The target is a bacterial DNA-binding transcriptional regulator of the ArsR family.

Target sequence: MKSSLDAIFSALSDPTRRAILGRLAHGKATVAELADPFELSQPAISKHLKVLEQAGLIRSGREATSRPRELEPDALKKISDWIGDYRRFWDQSFDRLDGYLSKVQGYEDDKSGD

Starting antibody Fv, numbered sequentially along each chain: VH: QVQLQESGPGLVKPSETLSLTCTVSGFSVSNNVLHWVRQAPGKGLEWLGVIFLARLTVYNTPFTSRLTISVDTSKNQFSLKLSSVTAADTAVYYCARSNKDTLDHWGQGTLVTVSS VL: EIVLTQSPDFQSVTPKEKVTITCRASQSVKKLLHWYQQKPDQSPKLLIKHASQLVSGIPSRFSGSGSGTDFTLTINSLEAEDAATYYCQQIFGMPVTFGQGTKLEIK

In silico complex, binder last:
């Protein structure tokens, strides 16, 4: 059985799919709106979007007569959580200092009055 | 119509936290993609980060340890906090909204000077 | 990180002349490149999206071209009001990056 995380990393193994996902972080887009700027045919864009959607990284919407695609906000959270777990494993093995990743948790960066 | 306006202190002491708020009207912070961009005096534009649908933030690499972008949906505002500032953080700070993949609406900008 | 390098950094220009500004990307950004104009003490203003699409309300003397790594902004008959700094921006990769800017001044 392929895990949700395995599907995400498989979908992101392609540089074009990563760029499309990055574009969608700026705002939603239809297949037609992605095709020309990426210099791909609409069927090629649709294939990439299908892979991203099946991995849970994007979702489809409906605006009048179109189906814009939009980043699934929890998608990068799944990746971030996995990276965070991986770093905690190594931290337990090697006693690393609190660092830049702890900024998400609000450690010393929240102590602006030091 | 669509408007964005930055507000916050114009002077911040070194090592303290720079804190700015962008108040928006004509759209909801919850349903939009919002950016912070800065410009040091006489220099070019520098992208700081984005908050997507009040849920997901992405920061420019040099700022990942110091920058926080957050949203207050009840006030229709989003904010920037930049910790441990130095003179190099002196800049005009802009908030902006994406329309699709362009920054089509910008605030007027606010100058923040970091000085003792 | 995708670096955008503009040329020239500065140009003093005569009205009615054709002005060409280039933007070179450190790797292909396809057509995911935008151009902004910034006049002194003003916020940036979008001119051209996706390398060549003129934004509604922008004068037709502005045009853009290019794809991949090499892009050009052209002002076909410069007007005095075009004195400004021009920036290219890519949104192909994260982080978003801008070129260093090209300042045009009127002679």
């Amino acid at each position: 059985m392929k895990s949700s995380l395995d599907a995400i990393f498989s979908a992101l193994s392609d540089p074009t799919r990563r760029a499309i996902l990055g574009r969608l972080a700026h705002g939603k887009a239809t297949v037609a709106e992605l095709a020309d700027p990426f210099e791909l045919s609409q069927p090629a864009i649709s294939k990439h979007l299908k892979v991203l959607e099946q991995a849970g990284l994007i979702r489809s919407g409906r605006e009048a007569t179109s189906r814009p695609r939009e980043l699934e906000p929890d998608a990068l959270k799944k990746i971030s959580d996995w990276i965070g777990d991986y770093r905690r494993f190594w931290d337990q093995s090697f006693d690393r200092l609190d660092g830049y990743l702890s900024k998400v948790q609000g450690y010393e960066d929240d102590k602006s009055g030091d | 119509q669509v408007q964005l306006q930055e507000s916050g202190p114009g002077l911040v002491k070194p090592s303290e936290t720079l804190s700015l708020t962008c108040t928006v009207s004509g759209f909801s912070v919850s349903n939009n993609v919002l950016h912070w961009v800065r410009q040091a005096p006489g220099k070019g534009l520098e992208w700081l980060g984005v908050i997507f649908l009040a849920r997901l933030t992405v920061y420019n690499t040099p700022f990942t340890s110091r920058l926080t972008i957050s949203v207050d949906t009840s006030k229709n505002q989003f904010s920037l906090k930049l910790s441990s500032v130095t003179a190099a953080d002196t800049a005009v700070y802009y908030c902006a909204r994406s329309n699709k993949d362009t920054l089509d609406h910008w605030g007027q900008g606010t100058l923040v000077t970091v000085s003792s | 990180e995708i670096v955008l390098t503009q040329s020239p950094d500065f140009q003093s220009v005569t009205p009615k002349e054709k002005v060409t500004i280039t933007c070179r990307a450190s790797q292909s950004v396809k057509k995911l490149l935008h151009w902004y104009q910034q006049k002194p003490d003003q916020s940036p203003k979008l001119l051209i999206k996706h390398a060549s699409q003129l934004v509604s309300g922008i004068p037709s003397r502005f045009s853009g071209s290019g794809s991949g790594t090499d892009f050009t902004l052209t002002i076909n008959s410069l007007e005095a009001e075009d004195a400004a700094t021009y920036y290219c921006q890519q949104i192909f990769g994260m982080p978003v990056t801008f070129g260093q800017g090209t300042k045009l001044e009127i002679k």

All structures and binding outcomes here were predicted by computer rather than measured.

## Candidate 1: heavy-chain Lys100Asp

Heavy-chain Lys100, in CDR-H3, formed a salt bridge with target Glu33. With Asp there, predicted binding was worse than for the parent, here the starting design.

The candidate could not be placed reliably on the target. The swap probably turned an attraction into a repulsion between two carboxylates, and Lys100 stayed.

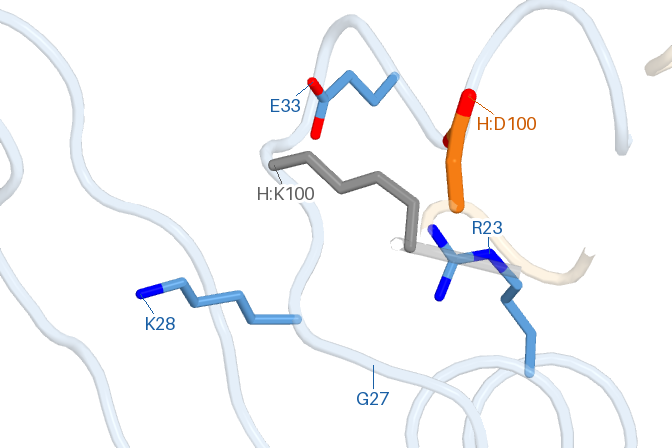
Heavy-chain Lys100Asp overlaid on the parent's pose, with the old side chain in gray, the new one in orange, and target residues including Gly27 and Glu33 in blue. Here and below, any dashes link polar atoms that lie close in one sampled model; some don't hold up in repeat predictions, and the text doesn't count them.

## Candidate 2: heavy-chain Asp101Arg

Next along CDR-H3, Asp101 lay against target Arg23 and made a salt bridge with it. The Arg mutant was predicted to be strongly affinity-reducing.

No dependable binding geometry emerged. Most likely the swap both removed the ion pair and pushed a bulky positive group toward another. It was dropped.

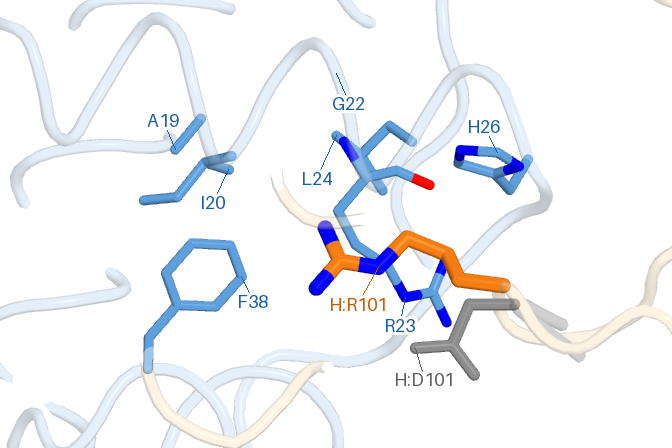
Heavy-chain Asp101Arg overlaid on the parent's pose, near target Arg23 and His26.

## Candidate 3: heavy-chain Leu53Lys

Leu53, in CDR-H2, only grazed target Arg59, Glu70 and Pro73. The Lys version outperformed the parent in predicted binding and took its place.

Lys53 formed a salt bridge with target Glu70, which apparently outweighed sitting near the like charge of target Arg59. Heavy-chain Phe52 also gained contact with Glu70, while heavy-chain Leu56 traded target Leu76 for Pro73.

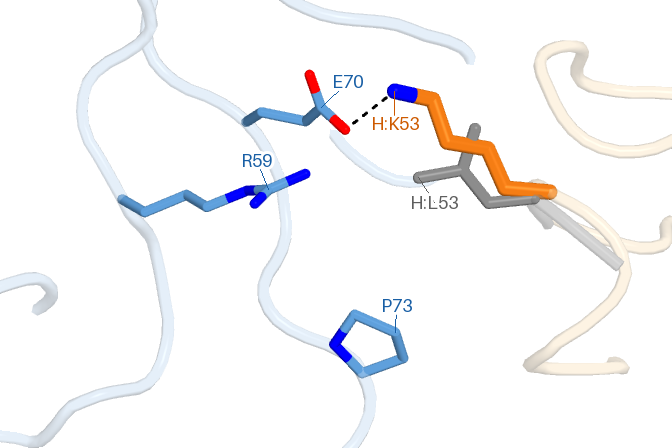
Heavy-chain Leu53Lys with target Arg59, Glu70 and Pro73.

## Candidate 4: light-chain Ile91Thr

In the new parent, Ile91 of CDR-L3 rested against target Arg23 and His26. It was changed to Thr, and the computed outcome was a decline in binding.

Thr91 only brushed His26, and the binder shifted. In the heavy chain, Phe52 lost target Glu70, Lys100 lost a backbone hydrogen bond to target Gly27, Lys53 moved away from target Arg59, and Leu56 regained target Leu76. The larger, nonpolar Ile probably helped seat the whole Fv, and it was kept.

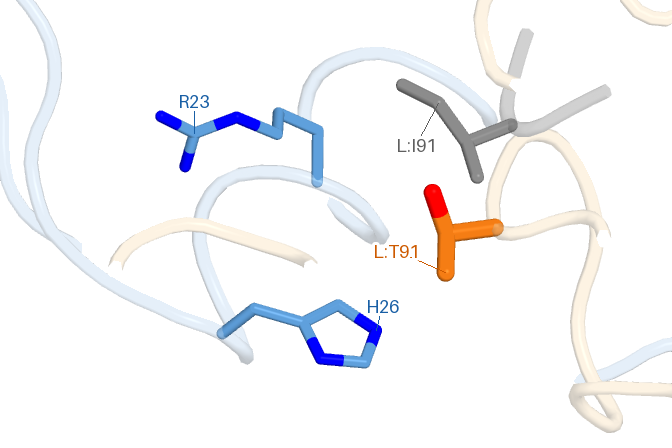
Light-chain Ile91Thr with target Arg23 and His26.

## Candidate 5: heavy-chain Asp101Arg

This swap came up again with heavy-chain Lys53 in place and Asp101 still paired with target Arg23. It sharply decreased the expected affinity.

Again there was no trustworthy pose. The added salt bridge in CDR-H2 apparently could not make up for a charge reversal in CDR-H3, and the parent stood.

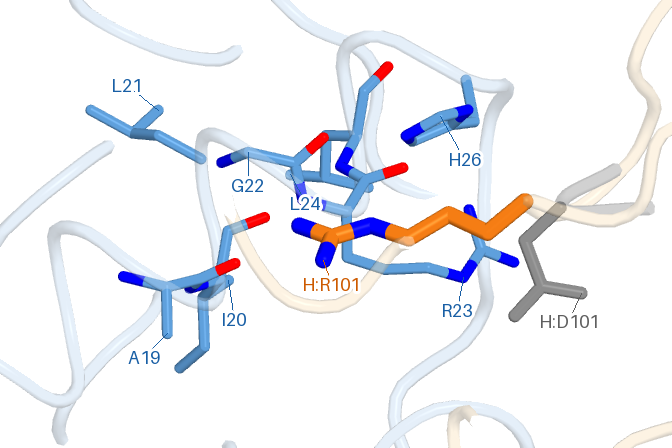
Heavy-chain Asp101Arg overlaid on the parent's pose, near target Gly22, Arg23 and His26.

## Candidate 6: heavy-chain Lys53Tyr

Lys53 paired with target Glu70, close to target Arg59. Modelling indicated that Tyr weakened the interface.

The ring leaned on target Pro73, but the salt bridge was gone. Heavy-chain Phe52 also lost target Glu70, Leu71 and Pro73, although heavy-chain Leu56 picked up target Leu76. The new packing seemed too little to repay those losses, and Lys53 remained.

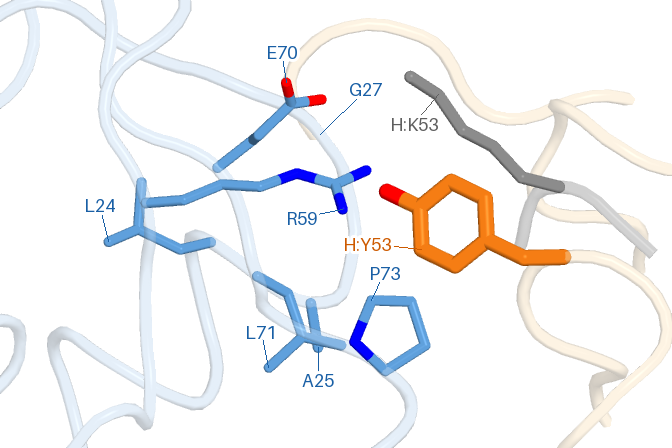
Heavy-chain Lys53Tyr with target Arg59, Glu70, Leu71 and Pro73.

## Candidate 7: heavy-chain Ser98Tyr

Ser98, in CDR-H3, hydrogen-bonded to the backbone of target His26. Predicted binding with Tyr was far worse than the parent's.

The complex was too uncertain to read contacts from. Tyr also has a hydroxyl, but carries it at the far end of a ring, so it probably could neither fit nor make the same bond. Ser98 was retained.

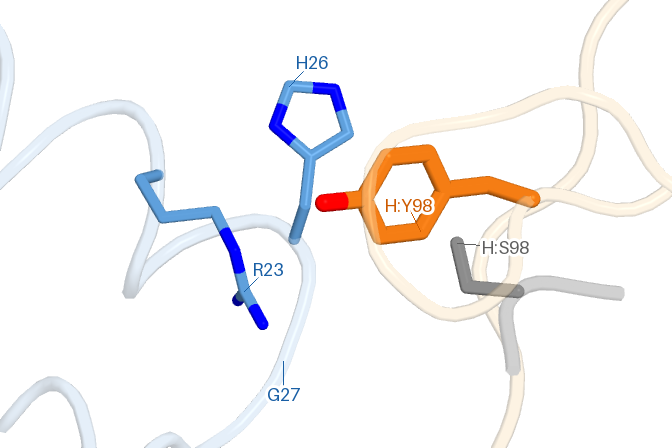
Heavy-chain Ser98Tyr with target Arg23, His26 and Gly27.

## Candidate 8: light-chain Lys31Tyr

Lys31, in CDR-L1, made a salt bridge to target Asp36, shared a backbone hydrogen bond with target Pro37, and lay against target Pro37 and Glu39. The prediction classed Tyr as strongly affinity-reducing.

No reliable pose was found. A flexible, positive side chain likely suited this acidic stretch much better than a rigid, neutral ring, and the swap was discarded.

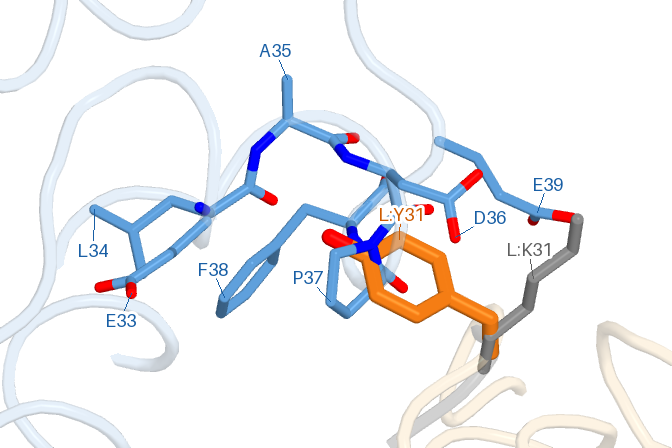
Light-chain Lys31Tyr overlaid on the parent's pose, near target Asp36, Pro37 and Glu39.

## Candidate 9: light-chain Met94Leu

Met94, in CDR-L3, sat against target His26. The Leu version underperformed the parent in modelled binding.

Leu94 touched target Gly22 instead, and heavy-chain Leu56 regained target Leu76. Both side chains are hydrophobic, so shape probably mattered: the longer, unbranched Met may have reached the histidine ring more easily. Met94 stayed.

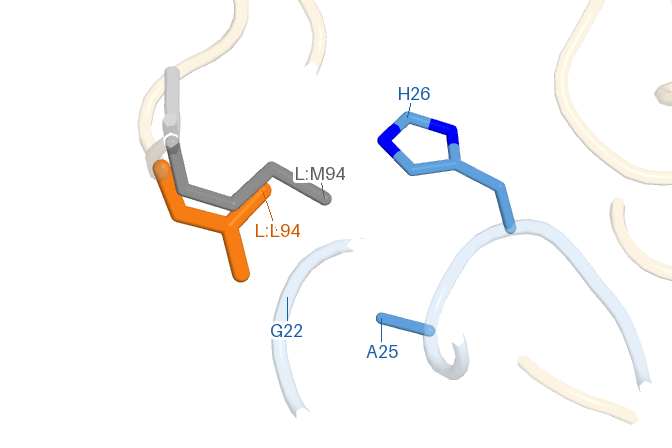
Light-chain Met94Leu with target Gly22, Ala25 and His26.

## Candidate 10: heavy-chain Val58Leu

Val58, in CDR-H2, had no consistent contact with the target. It was changed to Leu, and the predicted outcome was an improvement, so Leu58 joined heavy-chain Lys53 in the parent.

The longer side chain just reached target Ala25. It may have added a little hydrophobic cover, but so faint a contact does not fully explain the gain.

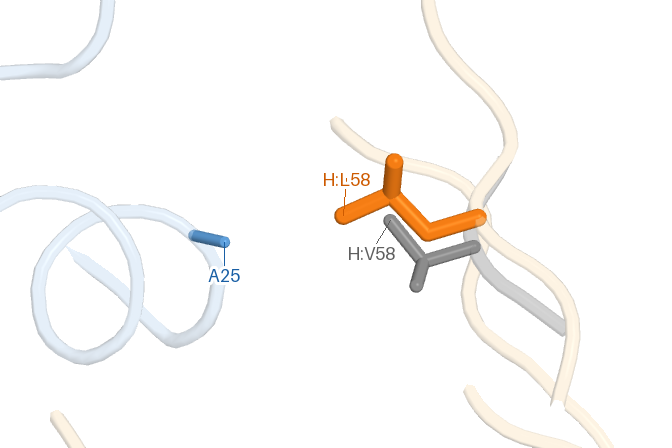
Heavy-chain Val58Leu with target Ala25.

## Candidate 11: heavy-chain Asp101Leu

Asp101 still held its packing and salt bridge with target Arg23. Swapping it for Leu decreased the computed affinity.

The binder adopted a different pose, with Leu101 against target Gly22, Arg23 and His26. Nonpolar packing apparently replaced only part of what the ion pair had supplied, and the parent was unchanged.

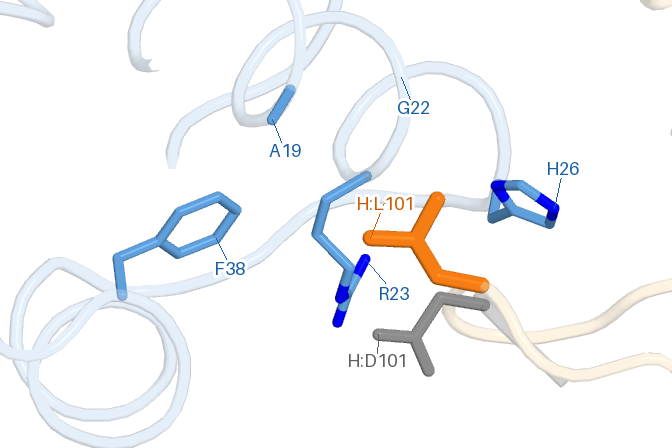
Heavy-chain Asp101Leu, with the parent overlaid on the new pose, near target Gly22, Arg23 and His26.

## Candidate 12: light-chain Gly93Leu

Gly93, in CDR-L3, made no lasting contact with the target. According to the model, Leu strengthened the interface, and this candidate became the parent.

Leu93 settled against target Ala19, which neighboring light-chain Phe92 also touched. Adding a side chain where there had been none probably extended that hydrophobic patch, and it may also have stiffened the loop.

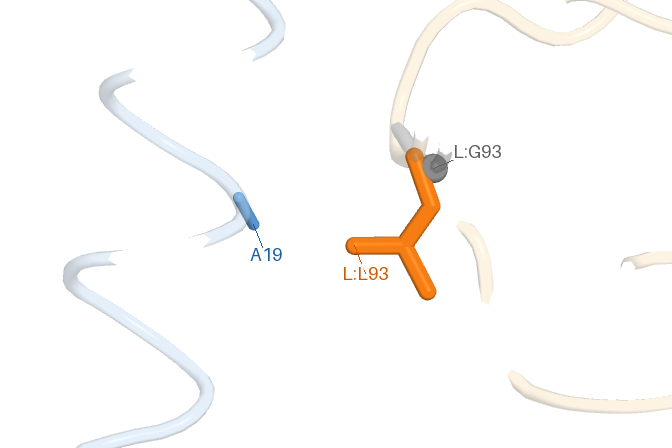
Light-chain Gly93Leu with target Ala19.

## Candidate 13: heavy-chain Lys53Tyr

In this parent, Lys53 both lay against target Glu70 and formed the salt bridge with it, still near target Arg59. Expected binding with Tyr was far worse than the parent's.

Tyr53 merely skimmed target Gly27 and Pro73, and heavy-chain Phe52 lost Glu70. The penalty may have exceeded candidate 6's because the ring now offered almost nothing in return for the ion pair. Lys53 was kept.

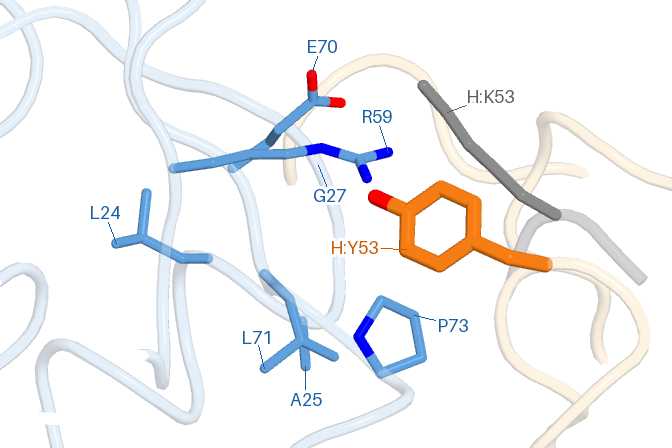
Heavy-chain Lys53Tyr with target Gly27, Arg59, Glu70 and Pro73.

## Candidate 14: heavy-chain Asp101Thr

Here Asp101, the salt-bridge partner of target Arg23, gave way to a small, polar, uncharged residue. The mutant was computed to be strongly affinity-reducing.

It yielded no convincing pose. Since Thr adds neither a positive charge nor much bulk, losing the carboxylate seemed costly in itself, and Thr may have been too small to compensate by packing as Leu had. The swap was dropped.

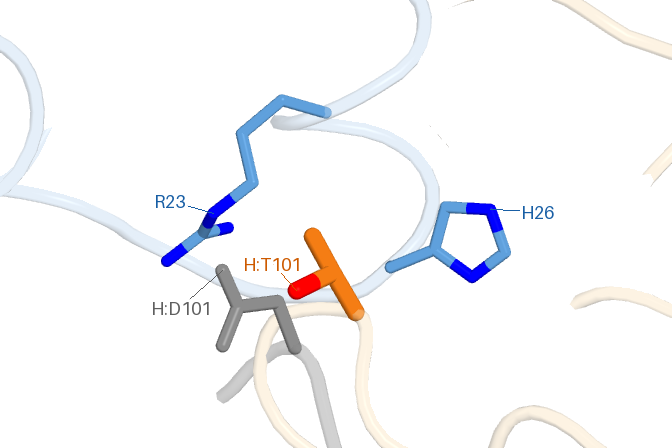
Heavy-chain Asp101Thr with target Arg23 and His26.

## Candidate 15: heavy-chain Asp101Lys

The same Asp101, paired with target Arg23, was replaced by Lys. This candidate fell far short of the parent in predicted binding.

Its placement on the target was unresolved. As with Arg, the likely cause was a lost salt bridge compounded by facing positive charges, and Asp101 remained.

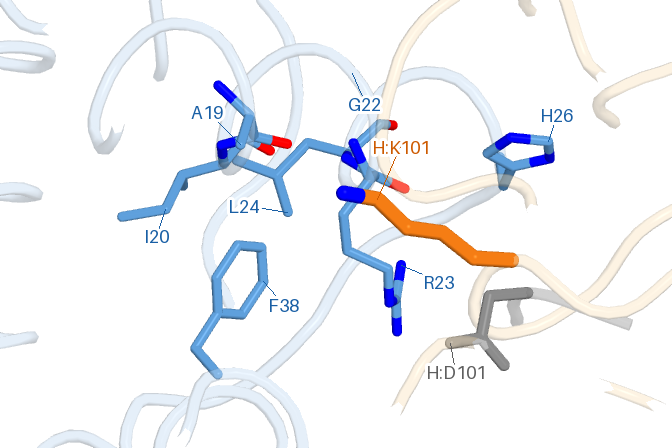
Heavy-chain Asp101Lys overlaid on the parent's pose, near target Arg23 and His26.

## The best design and what the target wants

The best design was candidate 12, carrying heavy-chain Leu53Lys + Val58Leu and light-chain Gly93Leu. It was predicted to bind far better than the start, with a confidently modelled interface.

Final sequence: VH: QVQLQESGPGLVKPSETLSLTCTVSGFSVSNNVLHWVRQAPGKGLEWLGVIFKARLTLYNTPFTSRLTISVDTSKNQFSLKLSSVTAADTAVYYCARSNKDTLDHWGQGTLVTVSS VL: EIVLTQSPDFQSVTPKEKVTITCRASQSVKKLLHWYQQKPDQSPKLLIKHASQLVSGIPSRFSGSGSGTDFTLTINSLEAEDAATYYCQQIFLMPVTFGQGTKLEIK

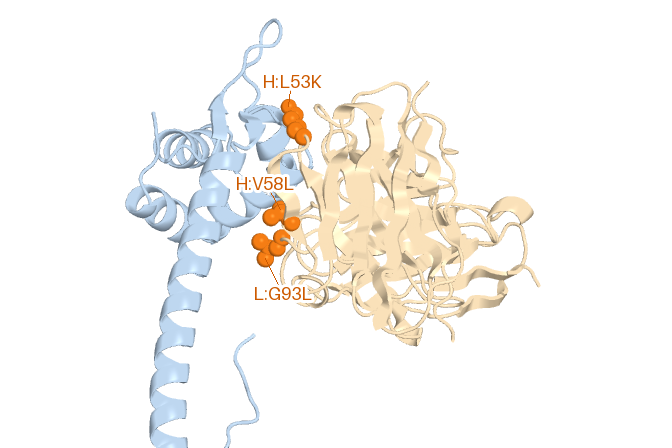
The whole final complex, with the target in pale blue, the binder in pale orange, and side chains that differ from the start as orange spheres.

The predictions favored matched charges across the site. In the heavy chain, that meant Asp101 facing target Arg23, with Lys53, Arg55 and Lys100 facing target Glu70, Asp74 and Glu33, respectively. Light-chain Lys31 did the same for target Asp36. Small polar residues added hydrogen bonds, from heavy-chain Ser98 to the backbone of target His26 and from light-chain Ser67 to target Glu39.

They also favored close hydrophobic packing. Heavy-chain Val33 and light-chain Ile91 and Met94 surrounded target His26, while heavy-chain Phe52 and Leu56 covered the patch around target Pro73. Light-chain Lys30, Leu32, His50 and Phe92 covered target Pro37 and Phe38 between them. Of these packing positions, only light-chain 91 and 94 were varied, so the case for the others rests on modelled contacts, as it does for heavy-chain Arg55 and light-chain Ser67. Leu was preferred to the smaller starting residues at heavy-chain 58 and light-chain 93, beside target Ala25 and Ala19.

The predictions argued against reversing or removing the paired charges that were tested, especially heavy-chain Asp101, where every replacement tried did worse. They also disfavored a bulky ring at heavy-chain 98, and shorter side chains at light-chain 91 and 94 that loosened the packing around target His26.